# A helical minibinder against a fungal peptidyl-tRNA hydrolase

A tryptophan sits on a loop at one edge of this site on a fungal peptidyl-tRNA hydrolase. Beside it, a helix presents valine and leucine side chains, with charged residues farther along. Nothing here has been tested at the bench: structures and effects on binding alike are a model's predictions.

Target sequence: MFIVMRKDLVKVMCVLQWPLGSVVAQGSHAAVAAIWKYREDARVKEYTDNIESMHKVVLSTKNEASLLKMAENLKQKSIPYYLWTEQPENTPTCLATVPVMRSDLGDALKQCSLFR

Starting binder: GLEDELEAFLDWFLAEAARRGYEGEEALDFYSDASFEFLKMLKRKGYSEDEILEANAALNAFDNRMTAAYEAEEEREHRRRHGN

Predicted complex (target, then binder):
Amino acid sequence: MFIVMRKDLVKVMCVLQWPLGSVVAQGSHAAVAAIWKYREDARVKEYTDNIESMHKVVLSTKNEASLLKMAENLKQKSIPYYLWTEQPENTPTCLATVPVMRSDLGDALKQCSLFR
Amino acid sequence: GLEDELEAFLDWFLAEAARRGYEGEEALDFYSDASFEFLKMLKRKGYSEDEILEANAALNAFDNRMTAAYEAEEEREHRRRHGN
Repeated sequence: MFIVMRKDLVKVMCVLQWPLGSVVAQGSHAAVAAIWKYREDARVKEYTDNIESMHKVVLSTKNEASLLKMAENLKQKSIPYYLWTEQPENTPTCLATVPVMRSDLGDALKQCSLFR
Repeated sequence: GLEDELEAFLDWFLAEAARRGYEGEEALDFYSDASFEFLKMLKRKGYSEDEILEANAALNAFDNRMTAAYEAEEEREHRRRHGN
């Protein structure tokens, strides 16, 4: 499973001294939503059947515009994902793909970097 | 105020990137690091949370413009090399 976080939000949360738990919660929201929405997908069933090996790669993208571009790239490759939005502004904050191999992504997320 | 801080930062960034010879991806990477330091500086100067969020939005708008310009230049160069 690949999770894409907005680097600009994480940076501004750091500057404003928001709790680290808020950052962890954003990725968790996207992952849980992706698994639940696509729970009938064979890839999701296999992933959750092997509960001790539910590997996740956490990536970052620059901002909201690039996150939406990553979402569009995934759609074009027919890779299901969940785009998490935060209320009340309905602002996209992160996304999670259904469980796939890195090779299945092709170049969809090539503009992302590893979340550091 | 905030607008003056943003203008000064962007002017400094453009001059400094040029002085370092940064273009394309290198300039975008430098901008990412420099904008983070700028936001930290705003916090140290006592700007409000709302002002820092506003600054972040303006920094992202400029980043998007630079990224679009870089991508457009790469596309023109690719077409020239392949005979359009």

The 84-residue binder meets the site with its second and third helices. Each variant is built on, and compared with, the best design so far, called the template.

## Glu49 to Val

The binder's Glu49, in helix 3, rests against the target's Leu16 and Trp18 and hydrogen-bonds to the tryptophan. Valine is expected to reduce affinity. The model cannot place this variant with confidence, so lost hydrogen bonding is only a tentative explanation.

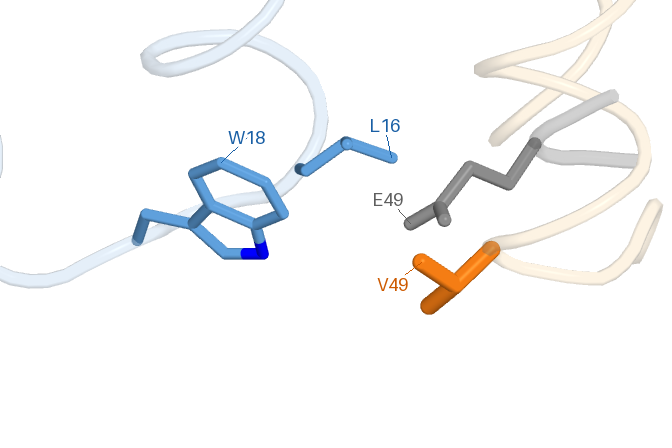
Glu49 to Val near the target's Leu16 and Trp18, with the old side chain gray, the new one orange and target residues blue. In every panel, a dashed line is a polar contact in that particular model; the text goes by what most predictions agree on, which may be fewer bonds.

## Asn56 to Ala

Asn56, in binder helix 3, hydrogen-bonds to the target's Asp8 and touches Val12. Alanine comes out ahead in the prediction and joins the template. It keeps the Val12 contact, while the binder's Glu25 gains a salt bridge to target Lys62 and its Asn60 gains hydrogen bonds to target Arg6 and Glu64. A smaller side chain may let these neighbors settle more favorably.

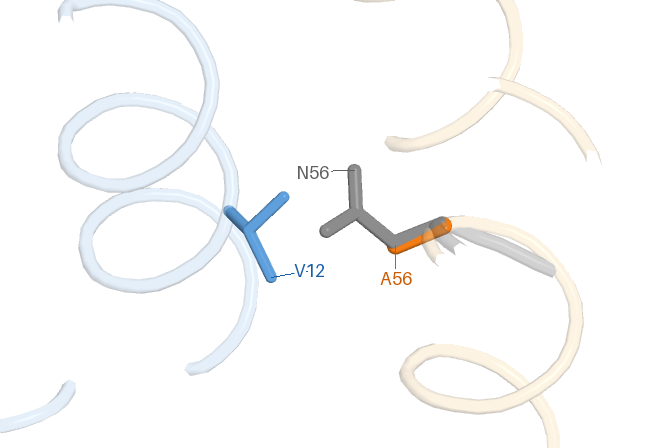
Asn56 to Ala beside target Val12, with the old binder laid onto the new pose.

## Lys43 to Arg

In helix 2, the binder's Lys43 lies against target Val15. Arginine is predicted to be damaging. It hydrogen-bonds to the Val15 backbone and to Gln17, and its packing moves to Gln17. These polar contacts apparently do not repay the lost nonpolar one.

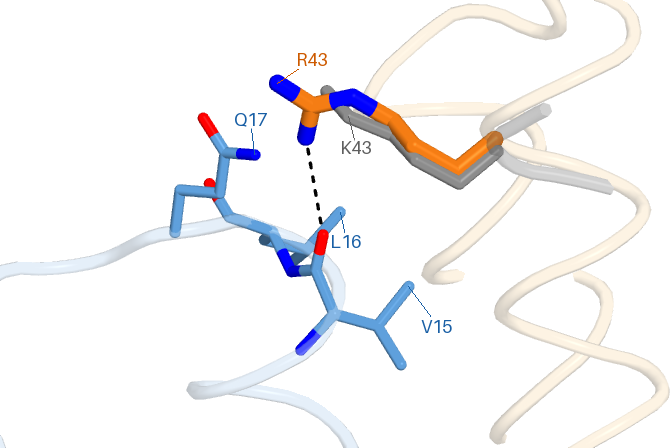
Lys43 to Arg with target Val15, Leu16 and Gln17.

## Asp29 to Ser

Asp29 of binder helix 2 forms a salt bridge with target Lys62. With serine, the variant falls far behind in the prediction. Short and uncharged, serine only grazes the lysine, suggesting that the charge pair matters greatly.

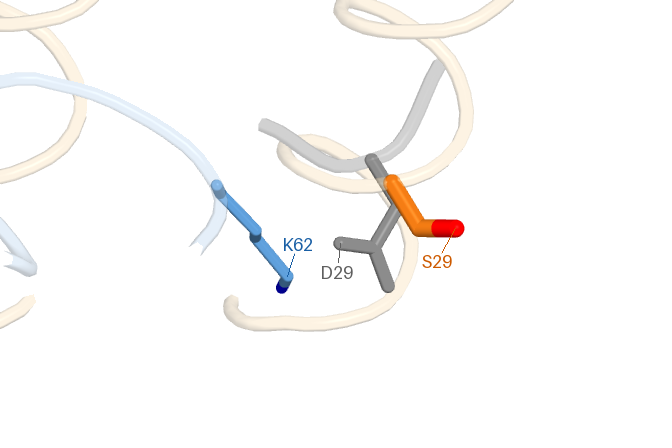
Asp29 to Ser beside target Lys62.

## Glu49 to Ile

Isoleucine replaces the binder glutamate that touches target Leu16 and hydrogen-bonds to Trp18. The change is expected to reduce affinity. Isoleucine retains Leu16 but loses Trp18. Like valine, it cannot accept a hydrogen bond from the indole ring, a plausible shortcoming of both.

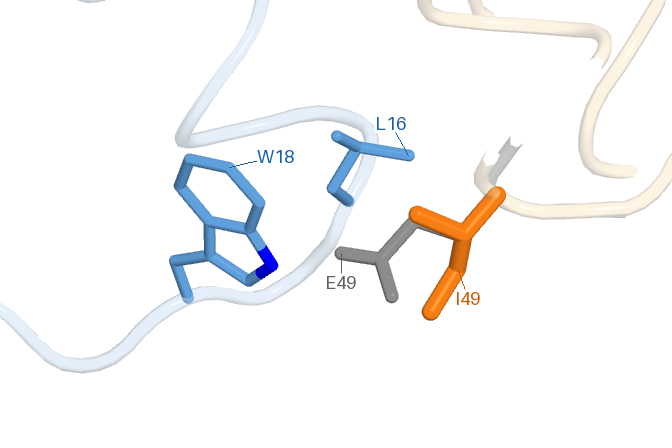
Glu49 to Ile with target Leu16 and Trp18.

## Phe36 to Trp

The binder's Phe36, in helix 2, covers target Lys11 and Val15. Tryptophan comes out behind in the prediction. It touches the same two residues, so the contacts leave the loss unexplained.

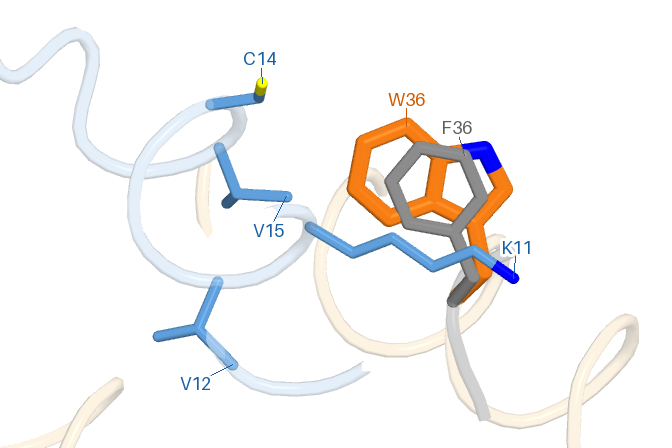
Phe36 to Trp among target Lys11, Val12, Cys14 and Val15.

## Asn60 to Met

Asn60, in binder helix 3, hydrogen-bonds to target Arg6 and Glu64. Methionine is predicted to be tolerated, with no clear gain, and the template keeps asparagine. The flexible chain lies against target Asp8 and Leu9, packing that may offset the lost hydrogen bonds.

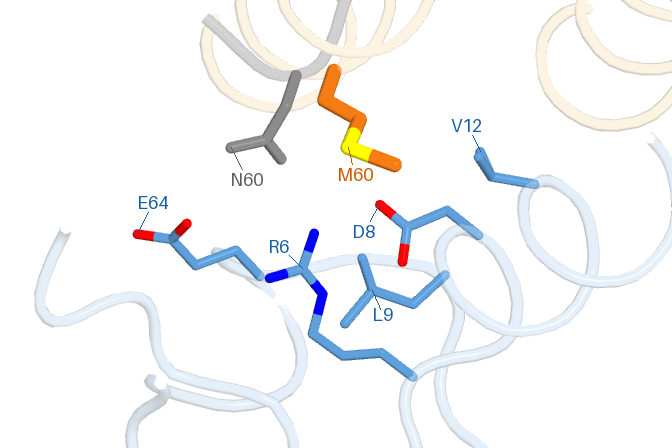
Asn60 to Met among target Arg6, Asp8, Leu9, Val12 and Glu64.

## Asn60 to Lys

Lysine takes the place of the same binder asparagine, the partner of target Arg6 and Glu64. Affinity is expected to drop sharply. Lysine forms a salt bridge with Glu64 but brings its positive charge close to Arg6, and repulsion probably prevails. Elsewhere, binder Leu28 gains contact with target Lys62, while Glu49 stops packing against target Trp18.

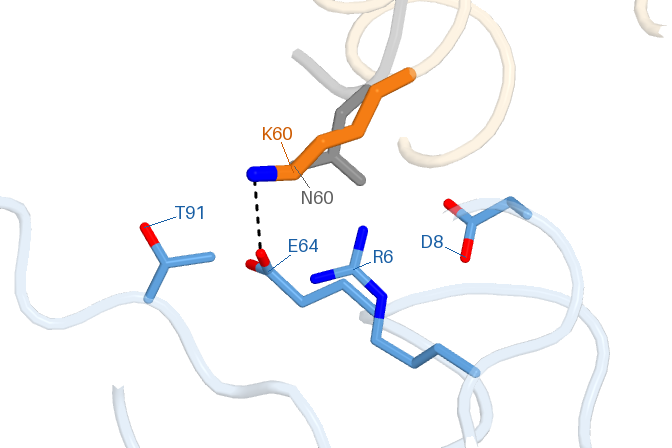
Asn60 to Lys among target Arg6, Asp8, Glu64 and Thr91.

## Ser32 to Leu

Ser32, in binder helix 2, hydrogen-bonds to target Lys11. Leucine is predicted to be advantageous and is carried forward. It nestles against the target's Lys7, Asp8, Lys11 and Lys62. Charged side chains have hydrocarbon stems, and covering them may be worth more than one hydrogen bond.

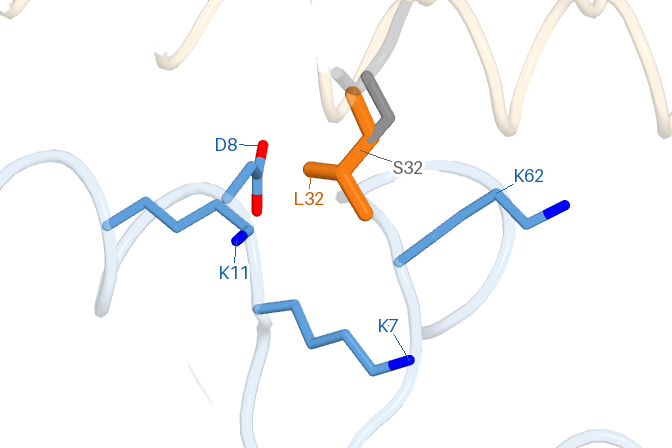
Ser32 to Leu among target Lys7, Asp8, Lys11 and Lys62.

## Glu71 to Asp

The binder's Glu71, in helix 3, has no stable partner in the current template. Aspartate comes out level in the prediction and is not adopted. It forms a salt bridge with target Lys69, but water may compete well for such a peripheral pair.

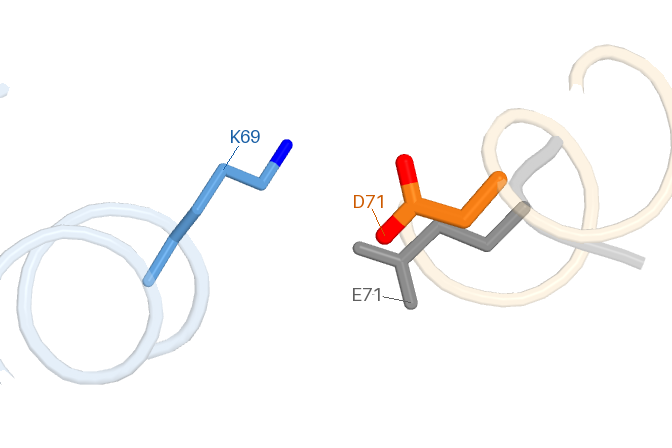
Glu71 to Asp near target Lys69.

## Asn60 to Tyr

An aromatic ring replaces the binder amide that links target Arg6 and Glu64. Tyrosine is predicted to be severely damaging. No reliable binding arrangement emerges. The rigid ring may fit poorly where methionine can bend, though this is conjecture.

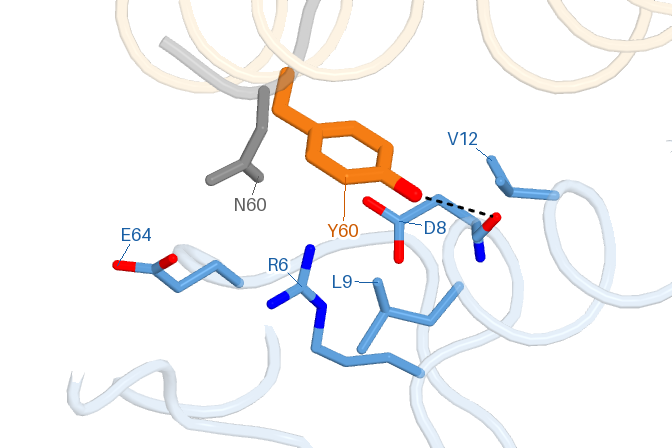
Asn60 to Tyr with target Arg6, Asp8, Leu9, Val12 and Glu64.

## Leu39 to His

Leu39, in binder helix 2, touches target Val15. Histidine is expected to reduce affinity greatly. It reaches both Val12 and Val15, but neither side chain can hydrogen-bond to its ring nitrogens. Burying a polar group there is the likely cost.

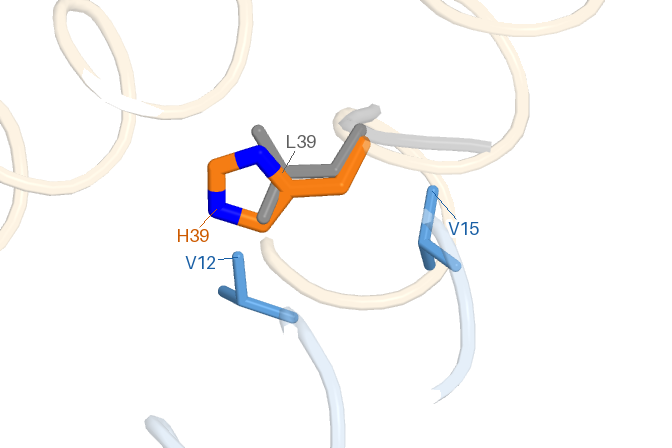
Leu39 to His against target Val12 and Val15.

## Asp63 to Ser

In helix 3, the binder's Asp63 touches and hydrogen-bonds to the target's Asn63, while lying near the similarly charged target Asp8. Serine is expected to enhance affinity and enters the template. It keeps the hydrogen bond and probably relieves repulsion.

Other contacts rearrange. Binder Asp33 gains a salt bridge to target Lys11, and binder Asn64 and Thr67 hydrogen-bond to the target's Ala65 backbone and Asn63, respectively. Binder Leu32 lets go of Lys7, Asp8 and Lys11 but still touches Lys62.

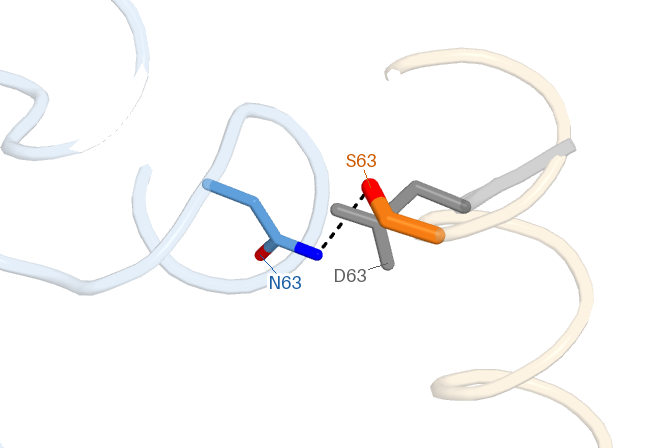
Binder Asp63 to Ser beside target Asn63.

## Asp33 to Leu

Asp33, in binder helix 2, now pairs with target Lys11. The prediction puts leucine far behind. It finds no lasting contact, the binder shifts, and its Leu32 loses target Lys62. The salt bridge may help hold the helix in position.

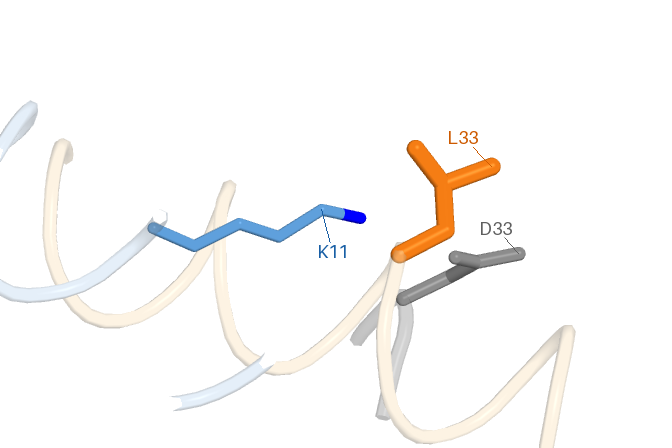
Asp33 to Leu near target Lys11.

## Lys40 to Leu

The binder's Lys40, in helix 2, only brushes target Val15. Leucine is predicted to be tolerated but no better, so lysine stays. The new side chain packs against Val15, perhaps adding little because binder Phe36, Leu39 and Lys43 already surround it.

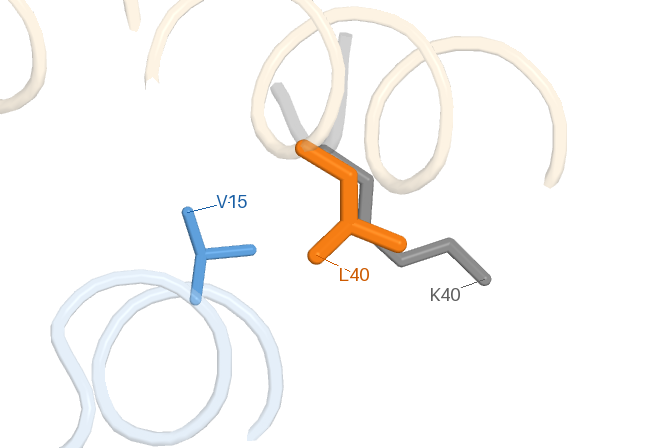
Lys40 to Leu beside target Val15.

## Asn60 to Leu

Leucine replaces binder Asn60, which still hydrogen-bonds to target Arg6 and Glu64. The variant comes out behind in the prediction. Leucine touches only Asp8, missing the Leu9 contact that may have compensated in the methionine variant.

The binder's Phe36 also trades target Val15 for Asp8, and its Asp33 loses target Lys11. New contacts from Lys40 to target Val15 and from Glu71 to target Lys69 apparently do not make up the difference.

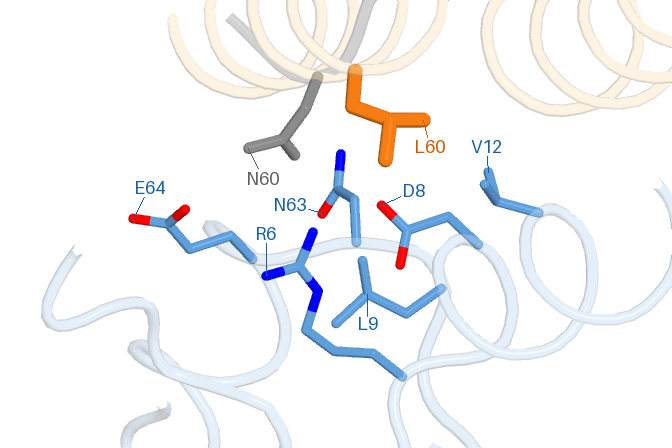
Asn60 to Leu among target Arg6, Asp8, Leu9, Val12, Asn63 and Glu64.

## The resulting design

The best design carries Asn56 to Ala, Ser32 to Leu and Asp63 to Ser. It comes out far ahead of the starting binder in the prediction, with a confidently modelled interface.

Final binder: GLEDELEAFLDWFLAEAARRGYEGEEALDFYLDASFEFLKMLKRKGYSEDEILEAAAALNAFSNRMTAAYEAEEEREHRRRHGN

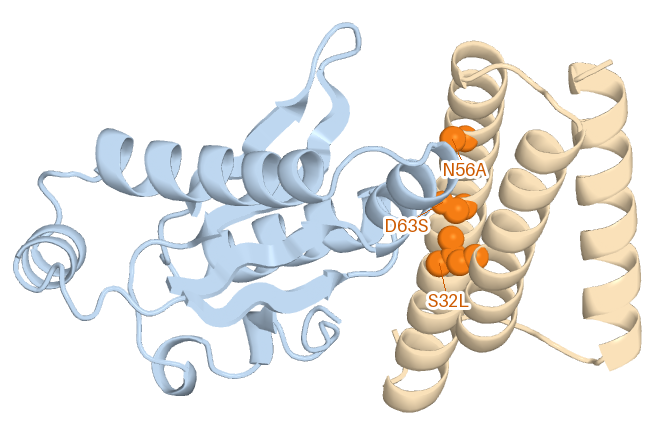
The whole final complex, with the target pale blue, the binder pale orange and side chains that differ from the start as orange spheres.

## What the target wants

The predictions favor nonpolar cover for the target's Val12, Val15 and Leu16. The binder supplies it through Phe36, Leu39, the stem of Lys43, Ile52, Leu53 and a small Ala56. At the edge, Glu49 offers target Trp18 a hydrogen-bond acceptor.

The target's lysines favor acidic partners: binder Asp29, joined by Glu25, for Lys62, and Asp33 for Lys11. Leucine at binder position 32 adds packing against Lys62. Near target Asp8, neutral residues are preferred, with serine at binder position 63 and asparagine at 60, where methionine is also tolerated.

The predictions argue against removing the acids at binder positions 29, 33 and 49, placing histidine at 39, or enlarging Phe36 or Lys43. At position 60, lysine and tyrosine are strongly disfavored, and leucine less so. Extra contacts at positions 40 and 71 bring no clear predicted benefit.